Changing a Nanobody Against the YmaF Family Protein, One Mutant at a Time

The target is the YmaF family protein from Heliobacterium mobile.

Target sequence: MSMLHTHRFSFLTNRAKNHRHRMSGFTTYKADVPGHRHVFFGSTTLSLDHVHFFTNVTGPPVRVRGGEHFHRMRGRTSFILGHSHAYNGRSQLDRDLPTIR

Starting nanobody, numbered sequentially along the chain: QVQLVESGGGLVQAGGSLRLSCAASESSLTIHRMGWFRQAPGPEREFVATINSGGDRIYYRNSVKGRFTISRDNAKNTVYLQMNNMKPEDTAVYYCAAQILHDVEEGRGSLYWGQGTQVTVSS

Co-folded model of the target and the binder:
């Protein structure tokens, strides 16, 4: 039986309207099967007195030496206050079940 | 199909308090983030506050920090905004917003807005 895993992520959006936000959190849990993808969602950090929301699906696993993997995370935030932010980041390497309360 | 219904707006004297509520019409949907925005005459809509489903990631715009408190009741799919020590600059139509996930497996979700509730602070 395959174990379910998650990825932590933390990266900046691209600049829009002369500012950026940080996107951070954990992806949904998925089994480590070929071609798997994770869902990620949340709110950006506060920047210039506002936040954006995001919801998307990662790219497929990108394997590194040693067998661990990450996923590319590309898209746009919600359109709020007359703009949105593009983002093109990546998750951290896979982790078995982080401490969950 | 999904409606957010704000209530609790009205007229208040400066220094007074109001509590806004916003309830989602569908209880079976996954509502992740909820928040409040406001629009005064002339200026663009501005962010006020947001809260995640766990209640542990909360953000406020700087001008309301310490005066306003956002909270939520997940069993009722309702978000609240307690507004204390209100000032004339808080006068606005207050809008509820919610990030609703339609399909967690496919990563599909939408941002929904309420109809707005008027808040007026007299000097």
């Amino acid at each position: 039986m395959s174990m379910l895993h998650t990825h932590r992520f933390s990266f900046l959006t691209n600049r829009a309207k002369n500012h950026r936000h940080r996107m951070s959190g954990f992806t949904t849990y998925k089994a480590d099967v070929p071609g798997h993808r994770h869902v990620f969602f949340g709110s950006t950090t506060l920047s210039l007195d506002h936040v954006h929301f995001f919801t998307n699906v990662t790219g497929p696993p990108v394997r590194v030496r040693g067998g661990e993997h990450f996923h590319r995370m590309r898209g746009r935030t919600s359109f709020i206050l007359g703009h949105s932010h593009a983002y093109n980041g990546r998750s951290q390497l896979d982790r078995d079940l982080p401490t969950i309360r | 199909q999904v409606q957010l219904v704000e209530s609790g707006g009205g007229l208040v004297q400066a220094g007074g308090s109001l509590r806004l509520s916003c309830a989602a019409s569908e209880s079976s949907l996954t509502i992740h983030r909820m928040g409040w925005f406001r629009q005064a005459p002339g200026p663009e809509r501005e962010f006020v506050a947001t809260i995640n489903s766990g209640g542990d990631r909360i953000y406020y715009r700087n001008s309301v920090k310490g005066r306003f408190t956002i909270s939520r009741d997940n069993a009722k799919n309702t978000v609240y905004l307690q507004m204390n020590n209100m000032k004339p600059e808080d006068t606005a139509v207050y809008y509820c917003a919610a990030q609703i996930l339609h399909d967690v497996e496919e990563g599909r979700g939408s941002l929904y807005w309420g109809q707005g509730t008027q808040v007026t602070v007299s000097s």

Every structure and every binding outcome described here is computed, not measured at the bench.

1. The first mutant carries two replacements, Arg33 to Lys in CDR1 and Gly107 to Leu in CDR3. In the starting binder, Arg33 lies against the target's Ser43 and Phe53, while Gly107 makes only light contact with Val39, Thr55, Asn56 and Val57. Introducing the pair is predicted to decrease the binder's affinity for the target by a wide margin, so the starting design remains the incumbent. The model finds no dependable placement for this mutant, so there are no new contacts to read. Leucine's added bulk at a glycine position may be part of the trouble, but the two replacements cannot be separated.

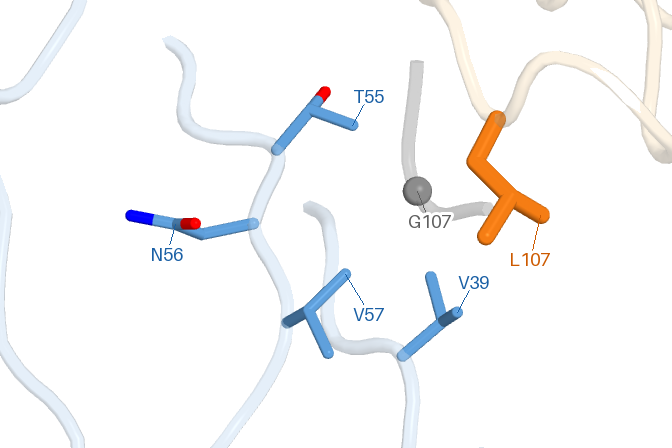
Gly107 to Leu laid onto the earlier design's pose, with the old side chain in gray, the new one in orange and the target's Val39, Thr55, Asn56 and Val57 in blue. Each close-up shows one of several predicted models, with close polar atoms joined by dashes; a bond that most other predictions lack is treated as absent in the text.

2. The next mutant has a single replacement, Arg57 to Gln in CDR2. The arginine's side chain hydrogen-bonds to the backbone of the target's Ser24. With Gln57 in place, the binder is predicted to outbind the incumbent, and the replacement is carried forward. Yet Gln57 makes no lasting contact with the target, so the contacts do not explain the gain. Possibly the arginine's single hydrogen bond does not repay the cost of drawing its charge away from water.

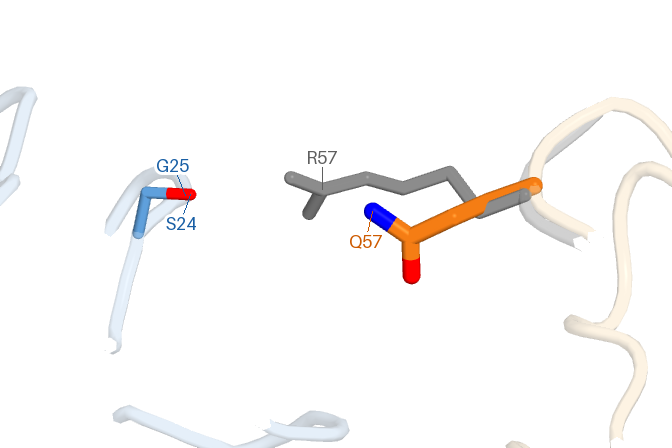
Arg57 to Gln, shown with the target's Ser24 and Gly25.

3. Three CDR3 replacements arrive together: Leu101 to Ile, Glu105 to Trp and Gly109 to Arg. In the incumbent, Leu101 rests on the target's Phe41, Glu105 forms a salt bridge with Lys30, and Gly109 lightly touches Thr55. The binder bearing all three is predicted to stick to the target far worse than the incumbent, which stays in place. No trustworthy pose emerges, so the new side chains cannot be assigned contacts. Tryptophan cannot supply the negative charge that pairs with Lys30, which may contribute, though the blame cannot be divided among the three.

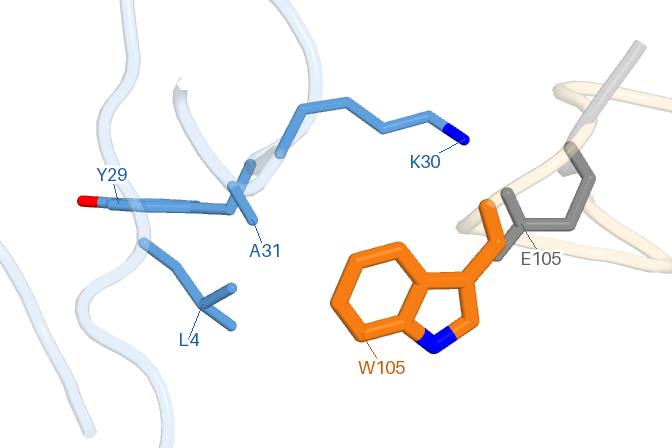
Glu105 to Trp, shown with the target's Leu4, Tyr29, Lys30 and Ala31.

4. This mutant changes Glu106 to Thr in CDR3. The glutamate only grazes the target's Val39 and Val57. Introducing Thr106 is predicted to increase the binder's affinity for the target, and the mutant becomes the incumbent. Threonine makes similarly light contact with Val39 and Val57 and adds Asn56, while Gln99 loses its side-chain hydrogen bond to the backbone of Phe54. A likely reason for the gain is that a charged group no longer sits beside two greasy valines.

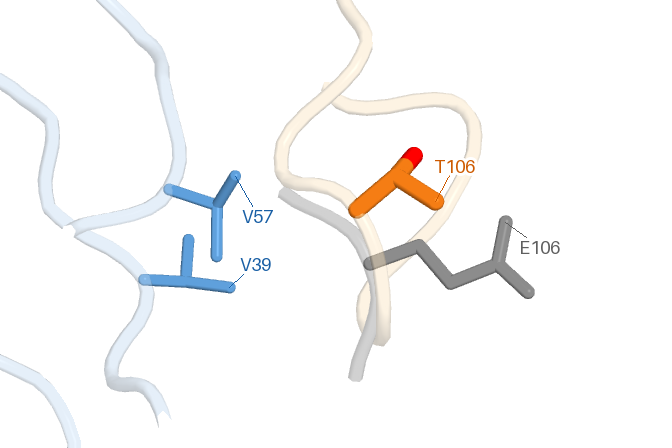
Glu106 to Thr, shown with the target's Val39 and Val57.

5. The same position changes again, Thr106 to Ile. Threonine lightly touches the target's Val39, Asn56 and Val57. With Ile106 in place, the binder is predicted to underperform the incumbent, so Thr106 is kept. Isoleucine still grazes both valines but not Asn56. Gln99 gains side-chain hydrogen bonds to the backbones of Gly42 and Phe54 and another to Thr55, whereas Gly107 loses its backbone hydrogen bond to Thr55. The tally of contacts does not account for the loss; perhaps threonine's polar group matters where valines and an asparagine meet.

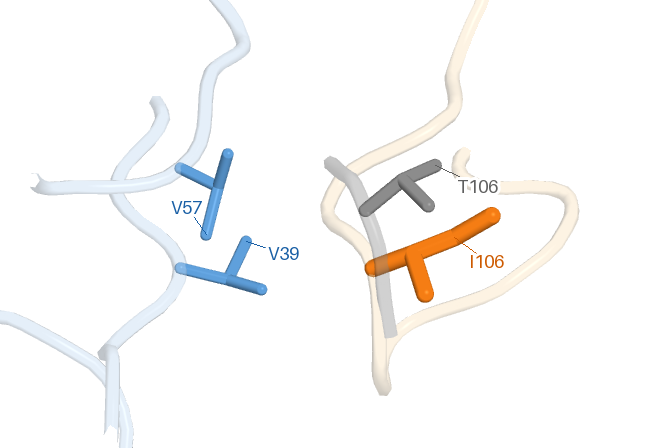
Thr106 to Ile, shown with the target's Val39 and Val57.

6. Now Leu111, near the end of CDR3, becomes Met. The leucine packs against the target's Phe53 and Ile80. The binder bearing Met111 is predicted to stick to the target less well than the incumbent, and Leu111 stays. Methionine covers the same two residues, and Gln99 even gains a side-chain hydrogen bond to the backbone of Phe54, so the contacts leave the result unexplained. One possible cost is that methionine's more flexible chain gives up more freedom when it is held in place.

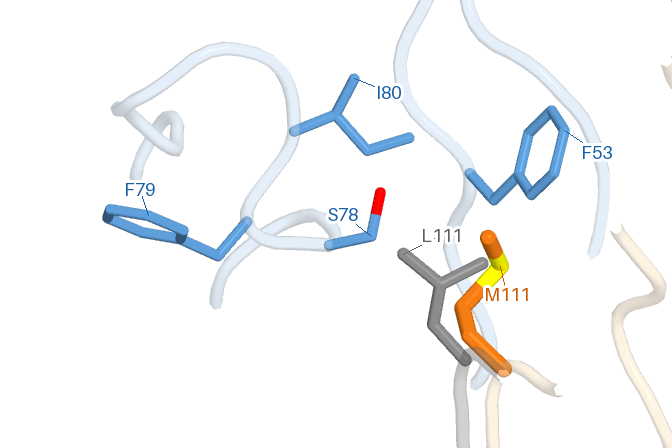
Leu111 to Met, shown with the target's Phe53, Ser78, Phe79 and Ile80.

7. Two CDR3 replacements come together, Leu101 to Tyr and Thr106 to Ser. In the incumbent, Leu101 makes slight contact with the target's Thr55, and Thr106 lightly touches Val39, Asn56 and Val57. Introducing both is predicted to decrease the binder's affinity for the target severely, and the incumbent stands. The model gives no reliable pose, so neither new residue has contacts to compare. Tyrosine is much larger than leucine and may not fit, but the serine cannot be cleared of blame.

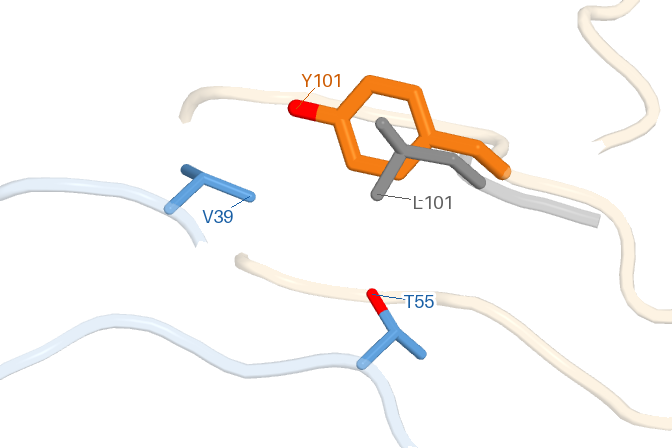
Leu101 to Tyr laid onto the earlier design's pose, shown with the target's Val39 and Thr55.

8. Gly107 is replaced alone this time, by Phe. In the incumbent, the glycine's backbone hydrogen-bonds to the target's Thr55. With Phe107 in place, the binder is predicted to underperform the incumbent by a wide margin, so the glycine is retained. Phenylalanine does pack on Thr55 and Val57, Arg33 gains a hydrogen bond to Ser43, and Gln99 gains side-chain bonds to the backbones of Gly42 and Phe54. The backbone bond from position 107, however, is gone. Presumably the large ring costs more than its added contacts return.

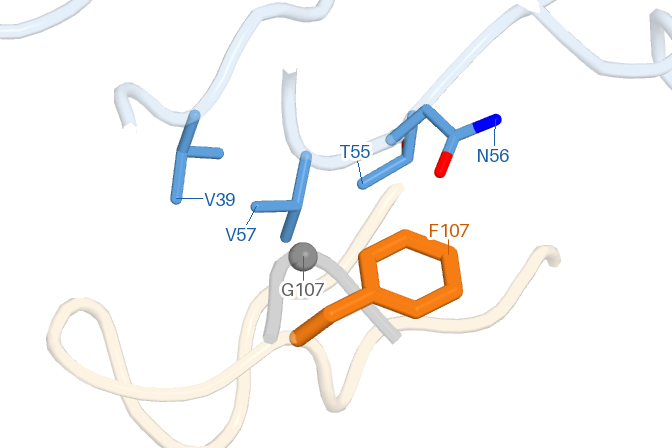
Gly107 to Phe, shown with the target's Val39, Thr55, Asn56 and Val57.

9. This mutant combines Arg33 to His in CDR1 with Thr50 to Phe in CDR2. Arg33 lies against the target's Ser43 and Phe53, and Thr50 also packs on Phe53. The binder bearing both replacements is predicted to stick to the target far worse than the incumbent, which is unchanged. No dependable pose is found. Two new rings next to the same phenylalanine may crowd it, though the pair cannot be untangled.

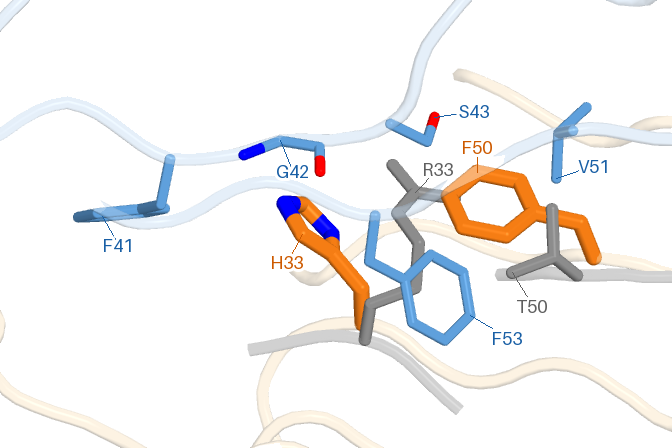
Arg33 to His and Thr50 to Phe, shown with the target's Phe41, Gly42, Ser43, Val51 and Phe53.

10. Here Arg33 becomes Asn and, in CDR3, Val104 becomes Leu. The arginine contacts the target's Ser43 and Phe53; the valine just brushes Val39. Introducing the two together is predicted to increase the binder's affinity for the target, and both are carried forward. Asn33 keeps Phe53 but drops Ser43, while Leu104 packs on Phe41. Elsewhere, Gln99 gains hydrogen bonds to the backbone of Phe54 and to Thr55, Leu101 packs on Thr55, and Gly107 loses its backbone bond to Thr55. Leucine's larger greasy surface against Phe41 is a plausible source of the gain, but the asparagine may share in it.

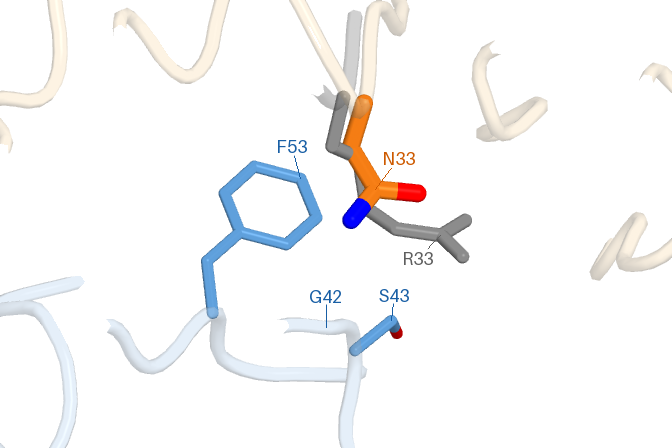
Arg33 to Asn, shown with the target's Gly42, Ser43 and Phe53.

11. Three replacements follow: Asn33 back to Arg, Leu101 to Met and Leu104 to Ile. In the incumbent, Asn33 packs on the target's Phe53, Leu101 on Phe41 and Thr55, and Leu104 on Phe41. With all three in place, the binder is predicted to underperform the incumbent, which holds. Arg33 recovers Ser43 alongside Phe53, and Met101 packs on Val39 and Phe41, but Ile104 only skims Val39. Gln99 loses its bonds to Phe54 and Thr55, while Gly107 regains its backbone bond to Thr55. The lost packing of residue 104 on Phe41 may matter, though no single replacement can be held responsible.

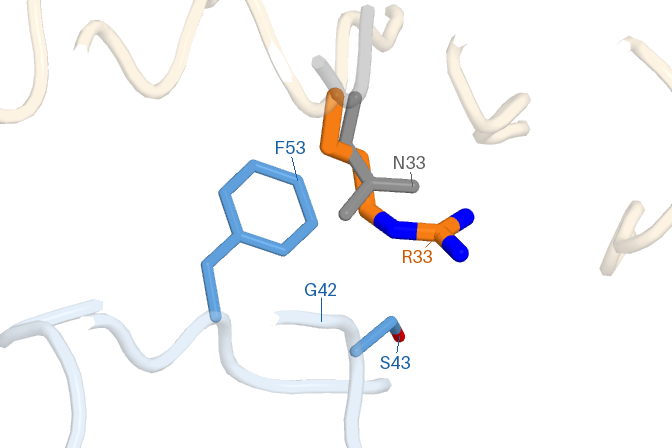
Asn33 to Arg, shown with the target's Gly42, Ser43 and Phe53.

12. Asn33 to Ser is now paired with Leu111 to Met. Asn33 packs on the target's Phe53, and Leu111 on Phe53 and Ile80. The binder bearing this pair is predicted to stick to the target less well than the incumbent, so neither replacement is kept. Ser33 still meets Phe53, and Met111 adds Ser78 to its two earlier partners. Thr50 gains packing on Val51 and Gly107 a backbone bond to Thr55, but Gln99 and Leu101 both lose contact with Thr55. Met111 also fared worse when tried alone, so it may account for the loss; the serine's own effect remains unknown.

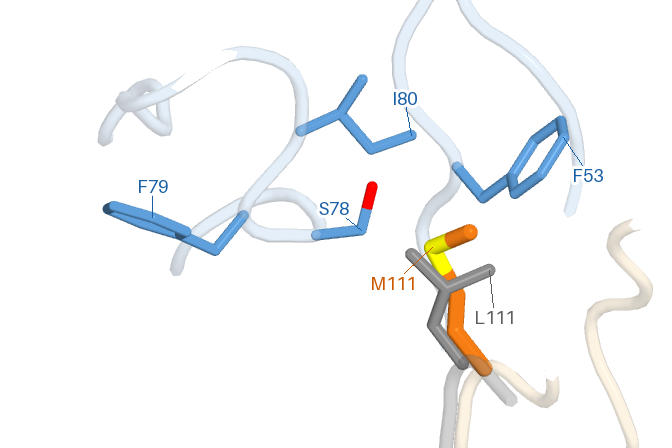
Leu111 to Met, shown with the target's Phe53, Ser78, Phe79 and Ile80.

13. Three quiet replacements come next: Thr30 to Ile in CDR1, and Ile100 to Val and Leu101 to Ile in CDR3. Thr30 and Ile100 have no lasting contact with the target, whereas Leu101 packs on Phe41 and Thr55. Introducing the trio is predicted to increase the binder's affinity for the target, and the mutant becomes the incumbent. Ile101 packs on the same two residues, and the other two positions still touch nothing steadily. The contacts therefore do not explain the gain, nor show which replacement supplies it.

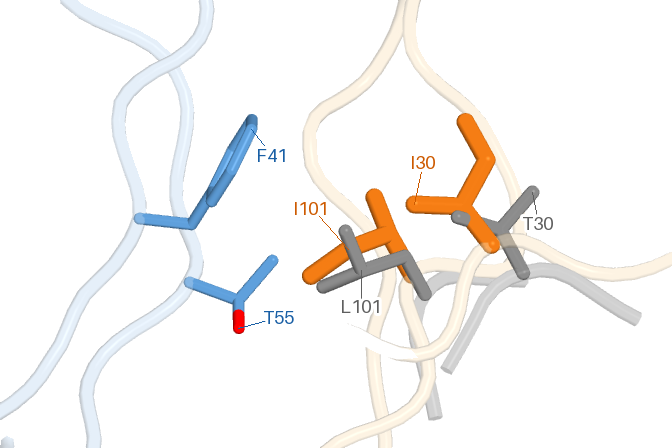
Leu101 to Ile and Thr30 to Ile, shown with the target's Phe41 and Thr55.

14. Tyr59 to Asn in CDR2 is combined with Gly107 to Asn in CDR3. The tyrosine packs on the target's Thr45, Leu46 and Val51, and the glycine lightly touches Val39, Thr55, Asn56 and Val57. With both asparagines in place, the binder is predicted to fall far short of the incumbent, which remains. Asn59 retains only Val51, and Asn107 only a faint touch on Val39, although the backbone of Glu105 gains a hydrogen bond to Lys30. Losing the broad tyrosine ring probably hurts, but the change at 107 may hurt as well.

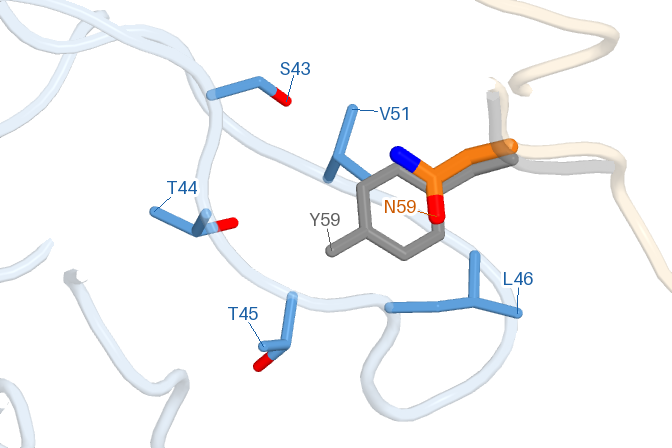
Tyr59 to Asn, shown with the target's Ser43, Thr44, Thr45, Leu46 and Val51.

15. This mutant carries Asn33 to Phe, Glu105 to Leu and Gly109 to Leu. Asn33 packs on the target's Phe53, Glu105 forms its salt bridge with Lys30, and Gly109 slightly touches Thr55. The binder bearing all three is predicted to stick to the target far worse than the incumbent, which is retained. Phe33 packs on Gly42, Ser43 and Phe53, and Leu109 on Thr55, but Leu105 merely grazes Lys30, and Phe37 loses Leu81. The missing salt bridge is a likely contributor, since leucine has no charge; the shares of the three are unknown.

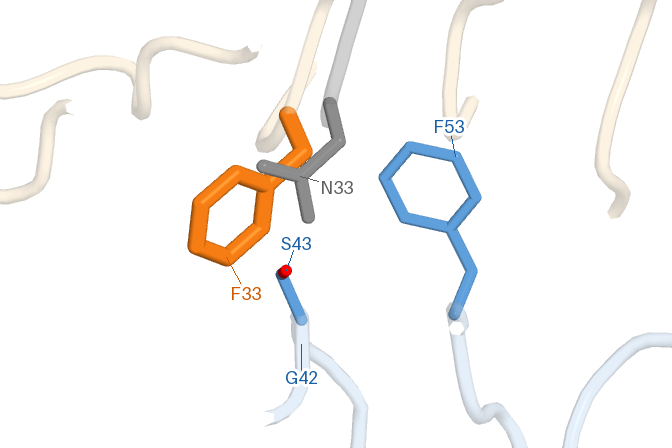
Asn33 to Phe, shown with the target's Gly42, Ser43 and Phe53.

16. A single replacement reverses a charge in CDR3, Arg108 to Glu. The arginine makes only marginal contact with the target's Thr55. Introducing Glu108 is predicted to leave the binder's affinity for the target about the same, and the incumbent keeps its arginine. Glutamate touches Thr55 just as lightly; Gly107 gains a backbone hydrogen bond to that threonine while Gln99 loses its own. A side chain with so little contact probably has little influence, whatever its charge.

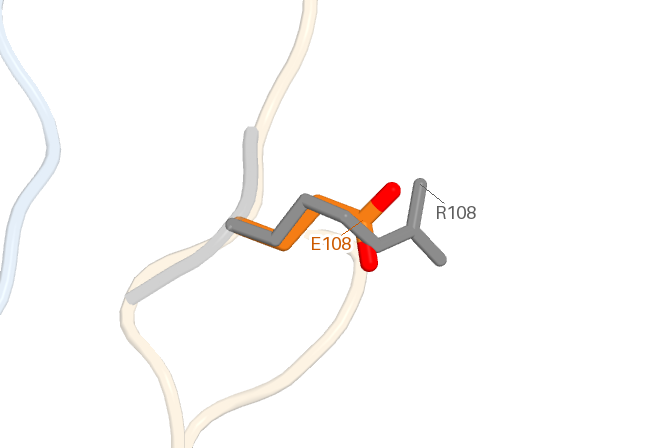
Arg108 to Glu, with no target residue close enough to be drawn.

17. The last mutant joins Leu104 to His, Glu105 to Asp and Gly107 to Trp, all in CDR3. Leu104 packs on the target's Phe41, Glu105 holds its salt bridge with Lys30, and Gly107 lightly touches Val39, Thr55, Asn56 and Val57. With the three in place, the binder is predicted to underperform the incumbent by a wide margin. His104 makes only slight contact with Lys30 and Val39, Asp105 has no steady partner, and Trp107 packs on Val39. Aspartate keeps the charge but is shorter, which may be why the salt bridge disappears; the three effects remain entangled.

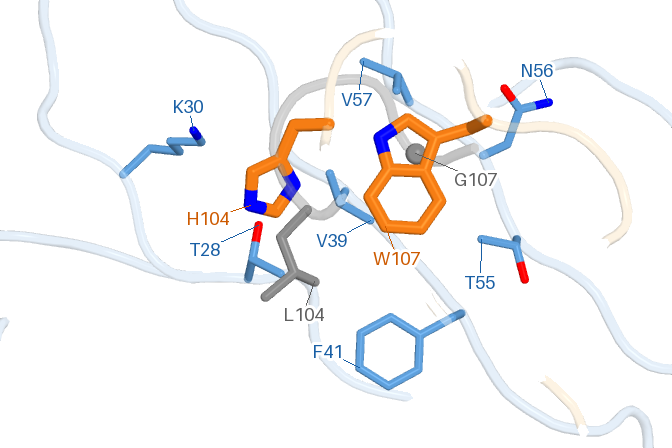
Gly107 to Trp and Leu104 to His, shown with the target's Thr28, Lys30, Val39, Phe41, Thr55, Asn56 and Val57.

The overall best is therefore the mutant from trial 13, predicted to bind far better than the starting design. It carries Ile30, Asn33, Gln57, Val100, Ile101, Leu104 and Thr106.

Final binder sequence: QVQLVESGGGLVQAGGSLRLSCAASESSLIIHNMGWFRQAPGPEREFVATINSGGDQIYYRNSVKGRFTISRDNAKNTVYLQMNNMKPEDTAVYYCAAQVIHDLETGRGSLYWGQGTQVTVSS

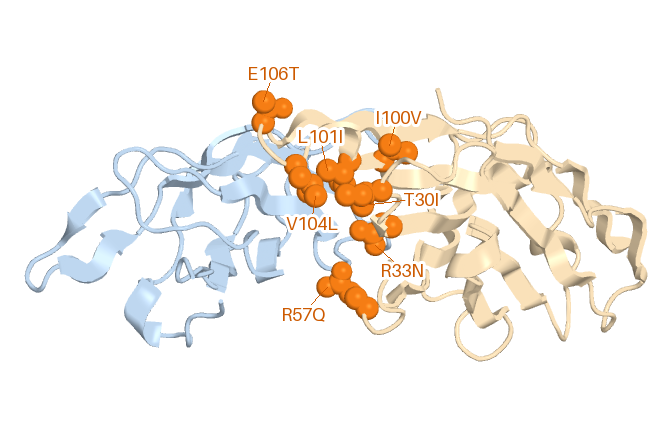
The whole final complex, with the target in pale blue, the binder in pale orange and the side chains that differ from the start as orange spheres.

What this target wants from a binder

The predictions favor a greasy CDR3 surface of modest size against the target's Phe41, Phe53 and Ile80. Leucine suits position 111 better than methionine, which fares worse even alone. At 104, leucine packs on Phe41 where isoleucine and histidine do not, though each was tested in company. Isoleucine at 101 keeps the packing on Phe41 and Thr55, but its own share of the gain is unproven.

Position 107 is best left as glycine: phenylalanine alone is predicted to do great harm, and leucine, asparagine and tryptophan all appear in mutants that fare far worse. Position 106 favors threonine over both glutamate and isoleucine. Position 105 appears to need glutamate, with both its charge and its length, to reach Lys30, though its replacements never came alone.

In CDR1, asparagine at 33 keeps contact with Phe53 and belongs to a winning pair; larger side chains there show no clear benefit. In CDR2, glutamine at 57 is preferred to arginine, and the broad ring of Tyr59 looks worth keeping. Position 108 tolerates either charge.

Several contacts run through the final interface without being tested: His32 on Phe41, Phe47 on Leu46, His50 and Val51, and Arg61 in a salt bridge with Asp49. The predictions give no reason to disturb them. They advise most clearly against bulk at 107, and they caution that extra contacts alone do not promise a better binder.